# Worked Problems in Binder Design: A Nanobody Against a STAS/SEC14 Domain

The target is a STAS/SEC14 domain-containing protein from Rufibacter, and the binder is a nanobody.

Target sequence: MPIQLPFVYYQSHAFTIQYDEARSLGMAIWRGKFSKSDLQEAFLILIHVIDKYRLTRWLADDRKMKSMSEEERNWVFENVVPALLSGPLRRMAILPSEDAKQVEDIDHLVERAGDLGDFALRNFGSEEEALEWLMQE

Starting binder sequence: QVQLQESGGGLVQAGGSLRLSCAASGSTDNIYAMGWYRQAPGKLRELVAAITTGGSAIYADSVKGRFTISRDNAKNTVYLQMNSLKAEDTAVYYCNAKSIVDTETYSYWGQGTQVTVSS

The two are predicted to dock like this:
Amino acid sequence: MPIQLPFVYYQSHAFTIQYDEARSLGMAIWRGKFSKSDLQEAFLILIHVIDKYRLTRWLADDRKMKSMSEEERNWVFENVVPALLSGPLRRMAILPSEDAKQVEDIDHLVERAGDLGDFALRNFGSEEEALEWLMQE
Amino acid sequence: QVQLQESGGGLVQAGGSLRLSCAASGSTDNIYAMGWYRQAPGKLRELVAAITTGGSAIYADSVKGRFTISRDNAKNTVYLQMNSLKAEDTAVYYCNAKSIVDTETYSYWGQGTQVTVSS
């Protein structure tokens, strides 16, 4: 049941980015704990892929991702959240982490962001439900 | 291979401004981001600012609001406008370009340019 998109844009031990331009869909699979510099690089690549292919849908597979430090969360809020909201993405589905603290980190970021406008973000317990929601008109 | 030509460093009084520039040449088609890192004596090299080819920028917390990164895609050149400079901004500033080929990332670095902010 693992989702695989037809193209791999980037792959490392810590994260993988795949995309399907025909479905306007990207996916990131995150693994482990990231330093601040790892996060900076990962988000630069992610923002670039979204912009390059004008992707409107994103699946964040956070299941193996660990929590962030306060400094890392603040950096993400100040740099990454605005970039995502100002770009072409309209829907992000999250497969929540097994690490409860990472889930709390994400919930806190969403709460701080407030009104997301036309950008929709939802958690899902299964890949199939996440994809079904992402592909709705 | 990517070559980086940087300029614009120097000595400036606190509160002053400098503008760094960096032009990339060579195999530039796969560059996805360019920017600057800095390293002060006895410290680790840290990100200052970076910009994607699509124009999305990120900044270190310590420079946000004072520094602005911009990009001229036609020239493969990035600029760092540094305003309201402080003594703690004193460092060697290195231009960086990042590329991705066959799912692997590569970094290219300039020679560095000294920025010194006097009190």
């Amino acid at each position: 049941m693992p989702i695989q998109l037809p193209f791999v844009y980037y792959q490392s031990h810590a994260f993988t980015i795949q995309y399907d331009e025909a479905r306007s869909l990207g996916m990131a699979i995150w693994r482990g704990k990231f330093s601040k510099s790892d996060l900076q690089e990962a988000f630069l690549i992610l923002i670039h892929v979204i912009d390059k292919y004008r992707l409107t849908r994103w699946l964040a597979d956070d299941r193996k991702m660990k929590s962030m430090s306060e400094e890392e969360r603040n950096w993400v809020f100040e740099n990454v959240v605005p970039a995502l909201l100002s770009g072409p993405l309209r829907r992000m589905a999250i497969l929540p982490s097994e690490d409860a603290k990472q889930v709390e980190d994400i919930d806190h970021l969403v709460e701080r962001a407030g009104d997301l406008g036309d950008f929709a973000l939802r958690n899902f317990g299964s890949e199939e439900e996440a994809l079904e929601w992402l592909m709705q008109e | 291979q990517v070559q980086l030509q940087e300029s614009g460093g120097g000595l400036v009084q606190a509160g002053g401004s400098l503008r760094l520039s960096c032009a990339a040449s060579g195999s530039t088609d796969n560059i996805y981001a360019m920017g600057w890192y800095r390293q002060a004596p006895g410290k680790l090299r840290e990100l200052v600012a970076a910009i994607t080819t699509g124009g999305s920028a990120i900044y270190a917390d310590s420079v946000k609001g004072r520094f602005t990164i911009s990009r001229d895609n036609a020239k493969n050149t990035v600029y760092l406008q540094m305003n309201s400079l402080k003594a703690e901004d004193t460092a060697v500033y290195y231009c960086n370009a990042k590329s991705i080929v066959d799912t692997e990332t590569y970094s290219y670095w300039g020679q560095g340019t000294q920025v010194t902010v006097s009190s």

Every structure and every binding outcome below is a computational estimate drawn from predicted interfaces; none has been measured.

## Aspartate in place of Asn30

Problem: The starting design is the first running best, and each chain is numbered sequentially from its first residue. Asn30 lies in CDR1 of the binder. Should the design with aspartate here bind the target worse than the running best?

Solution: No, it is predicted to bind better, and it becomes the running best. Neither Asn30 nor Asp30 has a steady contact with the target, so the contacts do not explain the gain. Elsewhere, binder Ile100 newly reaches target Ile45, while binder Lys64 loses its salt bridge with target Glu78.

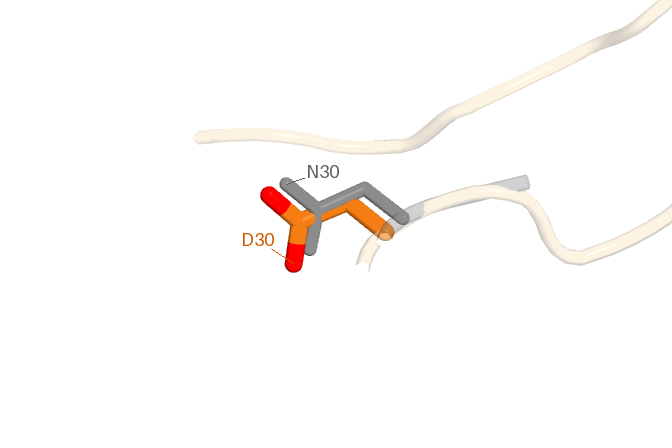
Close-up of aspartate in place of Asn30, with the old side chain gray and the new one orange; no target residue (blue in these views) is close enough to be drawn. These views use one predicted model apiece and draw its polar contacts as dashes; a bond that most other predictions lack is treated as absent in the text.

## Tryptophan in place of Ile58

Problem: Ile58 is in CDR2 of the binder. Is there any binding benefit from putting tryptophan here?

Solution: None; the mutation is a large predicted liability, and the running best stays. Ile58 nestles against Leu44, Trp75 and Asn79 on the target's helices. With Trp58 the prediction no longer settles on a reliable placement. The likely reason is size: tryptophan is much bulkier than isoleucine and may not fit the same space.

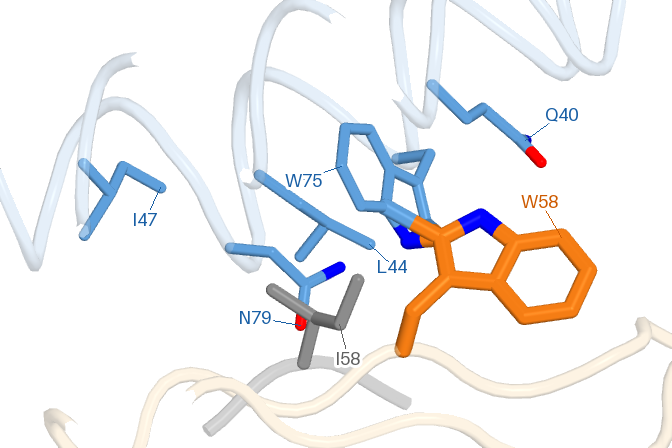
Close-up of tryptophan in place of Ile58, with target residues Gln40, Leu44, Ile47, Trp75 and Asn79.

## Aspartate in place of Ser56

Problem: Ser56 is also in CDR2. Describe how the design with aspartate here binds the target compared with the running best.

Solution: It is predicted to bind far more weakly, and is not kept. Ser56 makes only slight contact with target Ile47. Asp56 touches Ile47 more fully, but its negative charge comes close to that of target Asp51. Repulsion between the two probably contributes to the loss.

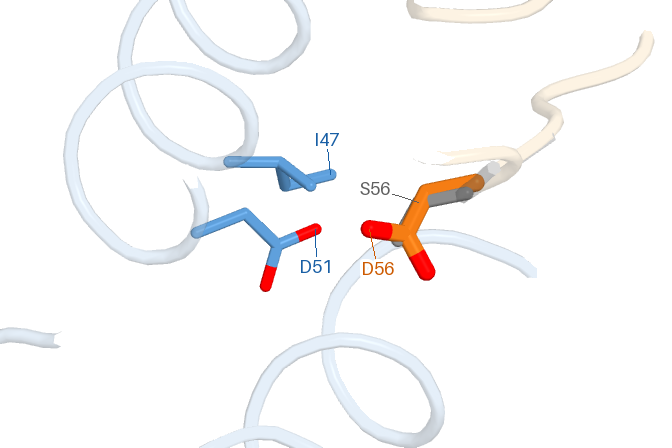
Close-up of aspartate in place of Ser56, with target residues Ile47 and Asp51.

## Asparagine in place of Tyr32

Problem: Tyr32 is in CDR1 of the binder. Does asparagine here favour binding or disfavour it?

Solution: It disfavours it, by a large predicted margin, so the running best is unchanged. Tyr32 lies against Leu44, Ile45 and His48 on a target helix. With Asn32, no dependable binding arrangement is predicted. Asparagine is smaller, polar and not aromatic, so it probably cannot replace the tyrosine's broad contact with this largely greasy patch.

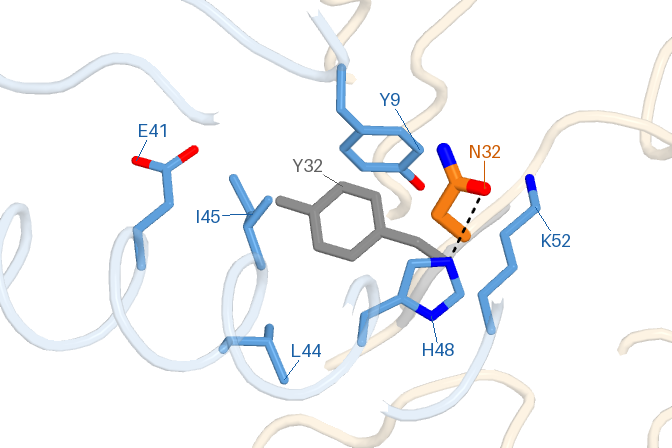
Close-up of asparagine in place of Tyr32, with target residues Tyr9, Glu41, Leu44, Ile45, His48 and Lys52.

## Phenylalanine in place of Tyr32

Problem: The same CDR1 position is now given phenylalanine, which is tyrosine without its hydroxyl. Characterise the effect on binding to the target.

Solution: Favourable: binding is predicted to improve, and Phe32 is carried forward. The ring still rests on target Leu44, Ile45 and His48. Keeping the aromatic ring while shedding a polar group plausibly suits this patch. Other contacts shift too, so the cause is not certain: binder Lys98 gains a salt bridge with target Glu41, while Ile100 loses Tyr10 and Thr105 loses its hydrogen bond to Glu41.

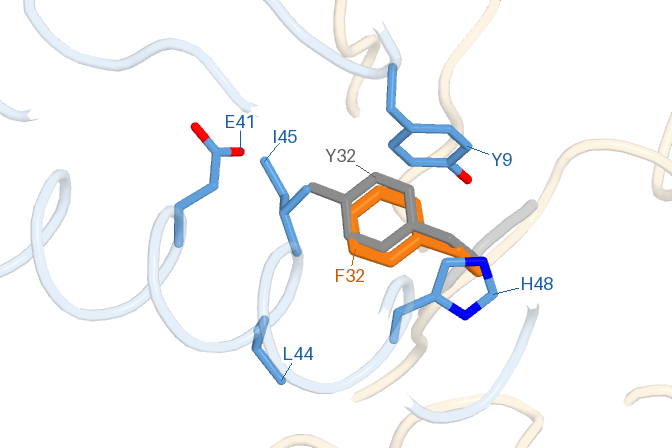
Close-up of phenylalanine in place of Tyr32, with target residues Tyr9, Glu41, Leu44, Ile45 and His48.

## Serine in place of Phe32

Problem: Position 32 is tested again, this time with serine. If you tried this mutation in the binder, what outcome for binding would you anticipate?

Solution: A decline, and a large one by prediction; Phe32 stays. Ser32 keeps contact with target His48, and its backbone hydrogen-bonds there, but contact with Leu44 and Ile45 is gone. Binder Thr52 now touches His48, which evidently does not make up the difference. Serine is probably too small and polar to cover the greasy part of the patch.

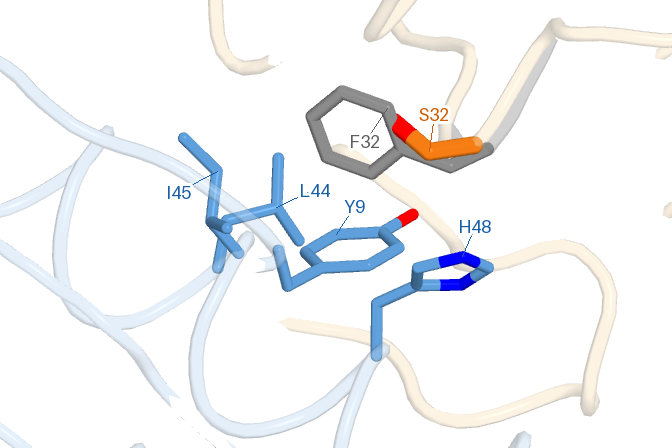
Close-up of serine in place of Phe32, with target residues Tyr9, Leu44, Ile45 and His48.

## Phenylalanine in place of Thr52

Problem: Thr52 is in CDR2 of the binder. Should the design with phenylalanine here bind the target worse than the running best?

Solution: Yes, far worse by prediction, and it is set aside. Thr52 only grazes target Leu44, Ile47 and His48. With Phe52, the model finds no trustworthy placement against the target. The large ring may simply be too big for the space threonine occupies.

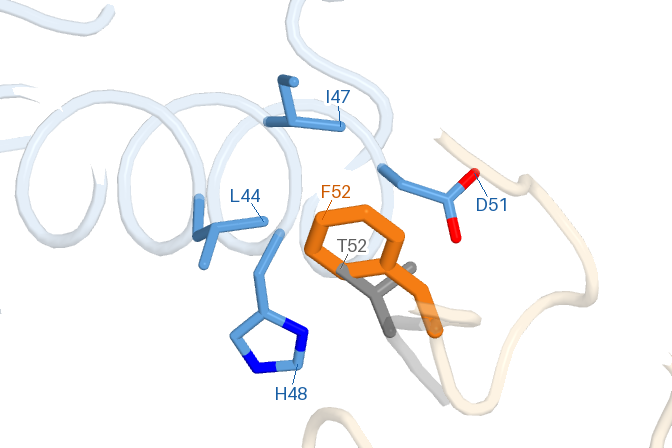
Close-up of phenylalanine in place of Thr52, with target residues Leu44, Ile47, His48 and Asp51.

## Isoleucine in place of Thr53

Problem: Thr53 is the next residue along CDR2. Is there any binding benefit from isoleucine here?

Solution: No benefit and no harm is predicted, so the running best stays. Thr53 has a marginal contact with target His48, and Ile53 makes a fuller one. The extra greasy contact seems to be worth little, perhaps because it involves a single residue.

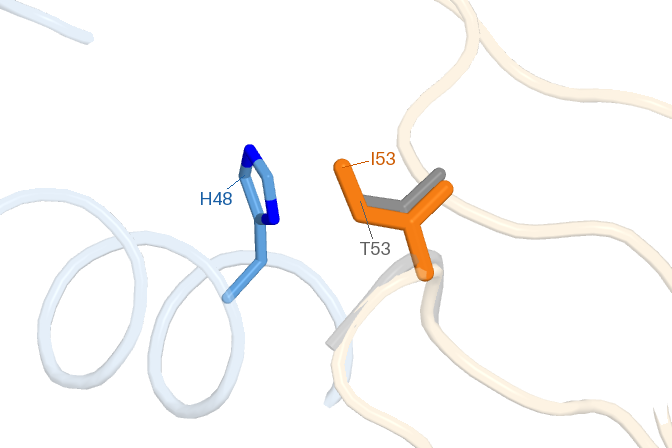
Close-up of isoleucine in place of Thr53, with target residue His48.

## Aspartate in place of Lys98

Problem: Lys98 is in CDR3 of the binder. Describe how the design with aspartate here binds the target compared with the running best.

Solution: It is predicted to bind about as well as the running best, which is kept. This is surprising from the contacts alone. Lys98 forms a salt bridge with target Glu41 and touches Leu44; Asp98 instead places a negative charge near Glu41. Elsewhere, Lys64 regains its salt bridge with Glu78 and Ile100 regains Tyr10, which may offset the loss.

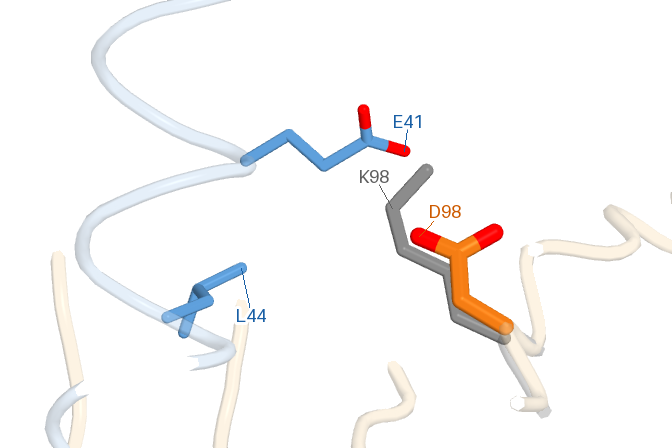
Close-up of aspartate in place of Lys98, with target residues Glu41 and Leu44.

## Leucine in place of Thr105

Problem: Thr105 is also in CDR3. Does leucine here favour binding or disfavour it?

Solution: It favours it, by prediction, and Leu105 joins the running best. Thr105 touches target Tyr10, Glu41 and Ile45; Leu105 keeps the first two but not Ile45. Leucine's larger, greasier side chain may suit the surface beside Tyr10. Neighbouring contacts also change, with Thr52 meeting Leu44, Lys98 resting against Glu41 and Ile100 reaching Tyr10, so the gain may be shared.

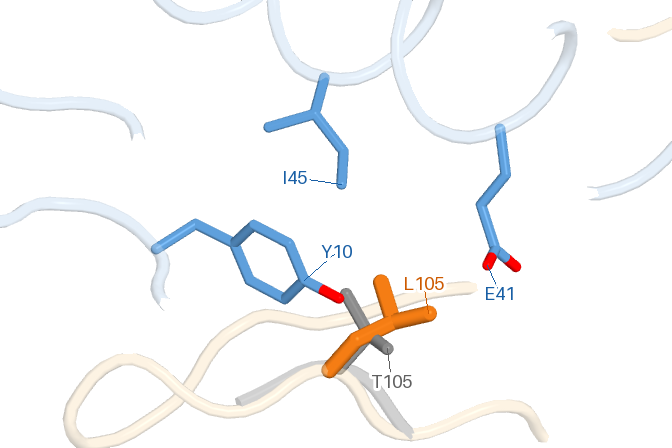
Close-up of leucine in place of Thr105, with target residues Tyr10, Glu41 and Ile45.

## Isoleucine in place of Leu105

Problem: The same CDR3 position is given leucine's isomer. Characterise the effect on binding to the target.

Solution: Neutral: predicted binding is essentially unaltered, and Leu105 remains. Ile105 keeps the contacts with target Tyr10 and Glu41 and adds Ile45. The two side chains are alike in size and greasiness, which probably explains the similar result.

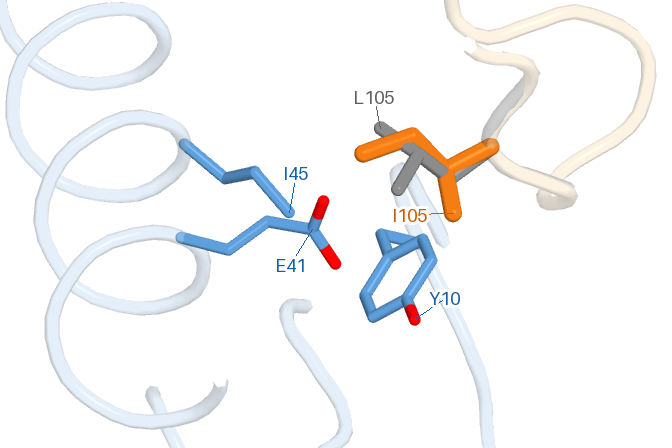
Close-up of isoleucine in place of Leu105, with target residues Tyr10, Glu41 and Ile45.

## Arginine in place of Phe32

Problem: Back in CDR1, position 32 receives a long, positively charged side chain. What outcome for binding would you anticipate?

Solution: A large decline is predicted, and Phe32 stays. Its contacts with target Leu44, Ile45 and His48 have no reliable replacement, since the model cannot place the Arg32 design with confidence. A charged side chain is probably a poor match for a patch that includes leucine and isoleucine.

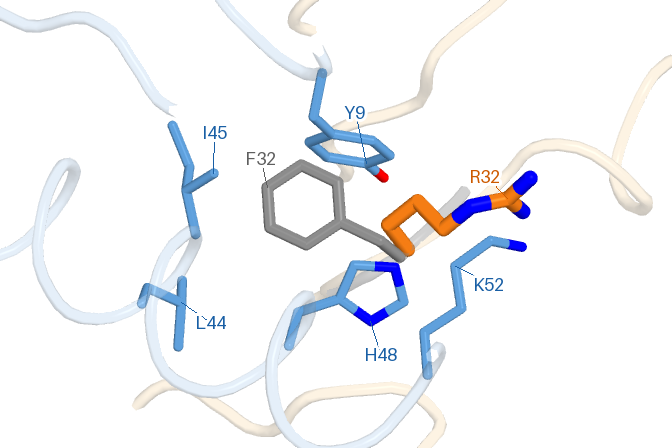
Close-up of arginine in place of Phe32, laid onto the earlier design's pose, with target residues Tyr9, Leu44, Ile45, His48 and Lys52.

## Valine in place of Thr103

Problem: Thr103 is in CDR3 of the binder. Should the design with valine here bind the target worse than the running best?

Solution: No, about the same by prediction, and the running best is unchanged. Thr103 lies against target Val8, Tyr9 and Tyr10, on a strand, and shares a backbone-to-backbone hydrogen bond with Gln11. Val103 preserves all of this and also touches Gln11. The two side chains are similar in size, so a small effect is reasonable.

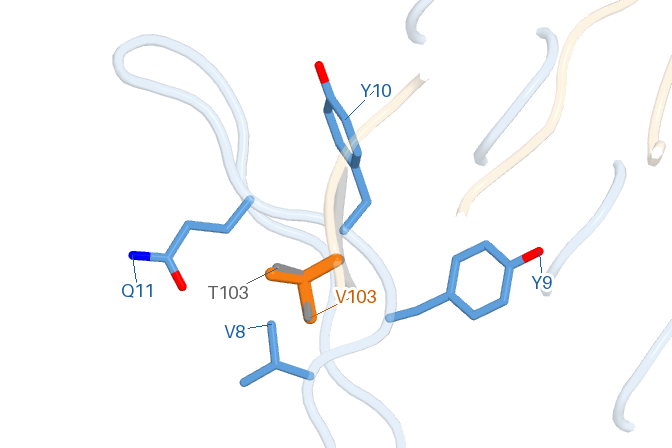
Close-up of valine in place of Thr103, with target residues Val8, Tyr9, Tyr10 and Gln11.

## Glycine in place of Thr103

Problem: Now the side chain at position 103 is removed altogether. Is there any binding benefit from glycine here?

Solution: No benefit, no harm, according to the prediction; Thr103 is retained. Gly103 gives up the contacts with target Val8, Tyr9 and Tyr10 but keeps the backbone hydrogen bond with Gln11. The side chain therefore seems to contribute little.

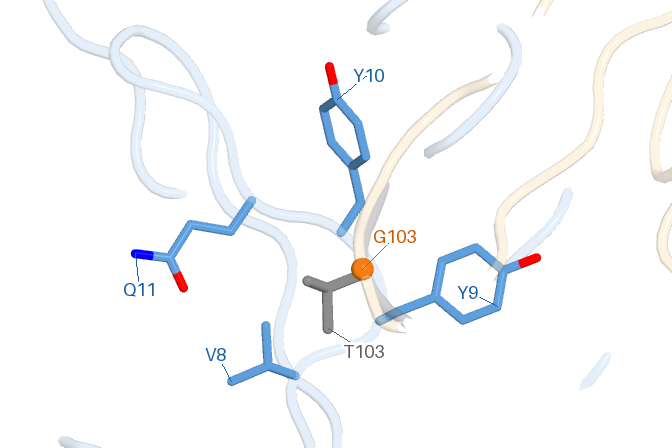
Close-up of glycine in place of Thr103, with target residues Val8, Tyr9, Tyr10 and Gln11.

## Phenylalanine in place of Thr52, with Leu105 present

Problem: This CDR2 mutation returns, now in a running best that carries Leu105. Describe how the design binds the target compared with that running best.

Solution: It is predicted to bind more weakly, and is not kept. Thr52 touches target Leu44, whereas Phe52 touches Leu44, Ile47 and His48. Yet binder Ala33 and Ala50 both lose Leu44, even as Lys64 regains its salt bridge with Glu78 and Leu105 reaches Ile45. The bulky ring may gain its own contacts at its neighbours' expense.

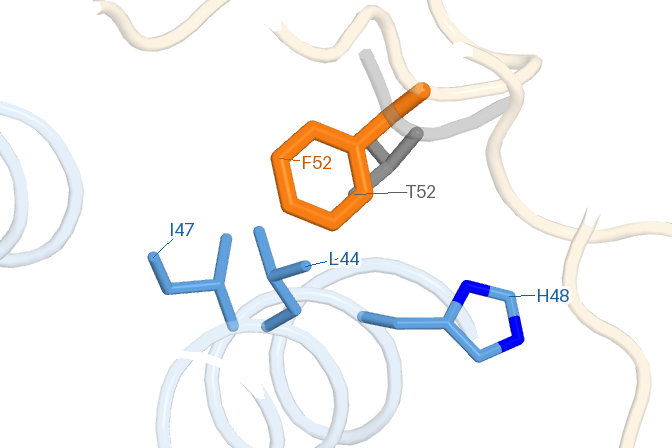
Close-up of phenylalanine in place of Thr52 in the later design, with target residues Leu44, Ile47 and His48.

## Asparagine in place of Thr53

Problem: Position 53 in CDR2 is tried with a polar side chain. Does asparagine favour binding or disfavour it?

Solution: Neither, it seems: predicted binding is about the same, and Thr53 stays. Thr53's faint contact with target His48 disappears with Asn53. So little was at stake that its loss probably costs little.

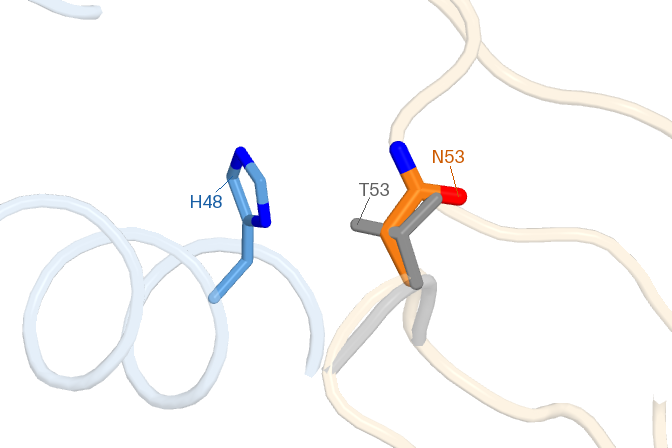
Close-up of asparagine in place of Thr53, with target residue His48.

## Arginine in place of Ser56

Problem: Position 56 in CDR2 now receives a positive charge. Characterise the effect on binding to the target.

Solution: Neutral: predicted binding is about the same, and Ser56 remains. Ser56 only brushes target Ile47 and Ala83. Arg56 touches Ile47, forms a salt bridge with Asp51 and hydrogen-bonds to both the backbone and side chain of Ser86. It also sits near the like charge of target Arg54, which may offset some of that benefit.

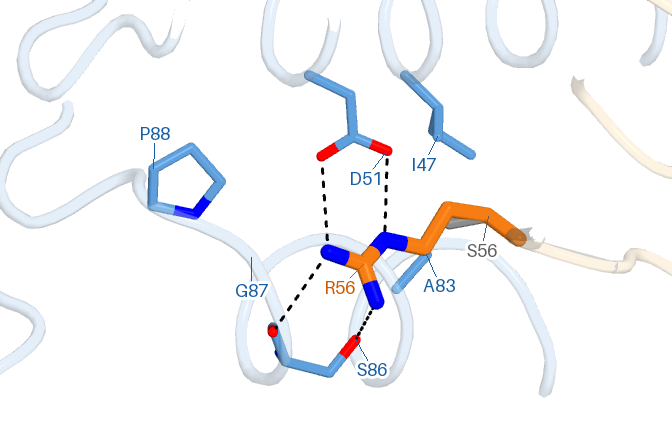
Close-up of arginine in place of Ser56, with target residues Ile47, Asp51, Ala83, Ser86, Gly87 and Pro88.

## Aspartate in place of Tyr59

Problem: Tyr59 is at the end of CDR2. If you tried aspartate here, what outcome for binding would you anticipate?

Solution: Essentially no change is predicted, and Tyr59 stays. The backbone of residue 59 hydrogen-bonds to target Trp75 and Asn79 with either side chain, which probably explains the tolerance. Nearby, Lys64 exchanges its hydrogen bond to the backbone of Glu78 for looser contact with that residue.

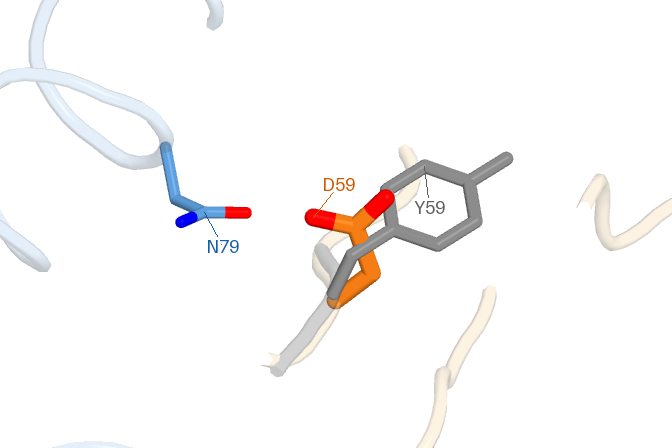
Close-up of aspartate in place of Tyr59, with target residue Asn79.

## The final design

The overall best carries Asp30, Phe32 and Leu105, and is predicted to bind far better than the starting design.

Final binder sequence: QVQLQESGGGLVQAGGSLRLSCAASGSTDDIFAMGWYRQAPGKLRELVAAITTGGSAIYADSVKGRFTISRDNAKNTVYLQMNSLKAEDTAVYYCNAKSIVDTELYSYWGQGTQVTVSS

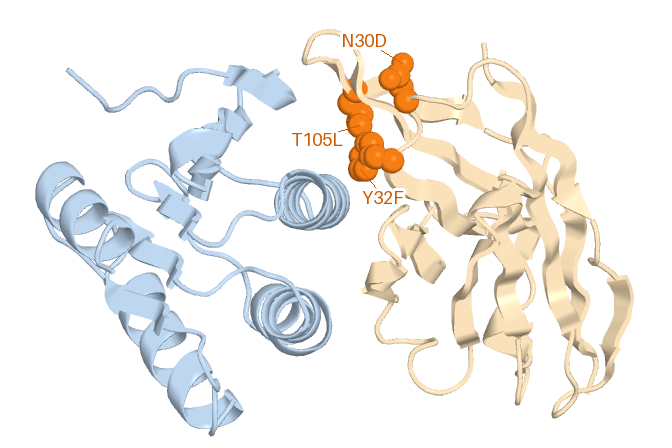
The whole final complex, with the target pale blue, the binder pale orange, and the side chains that differ from the start as orange spheres.

## What this target wants from a binder

The predictions favor an aromatic, mostly greasy side chain at binder position 32, set against target Leu44, Ile45 and His48. Phenylalanine does better than tyrosine there, while asparagine, serine and arginine all fare far worse.

At position 58, keep isoleucine against Leu44, Trp75 and Asn79; tryptophan, the only alternative tried, is strongly disfavoured. At position 52, keep small threonine, since phenylalanine is disfavoured in both settings. At position 105, leucine or isoleucine serves beside Tyr10 and Glu41, and leucine is favoured over threonine.

Near target Asp51, avoid a negative charge at position 56. Serine and arginine are predicted to be equivalent there, so a salt bridge is no assured gain. Charge is a less dependable guide at position 98, where aspartate matches lysine despite lying near Glu41.

Positions 53, 59 and 103 tolerate the changes tried. At 59 and 103, the backbone hydrogen bonds persist throughout, so they may matter more than the side chains. Aspartate at position 30 is favoured, but without a contact to explain it, it is a result to note rather than a rule to extend.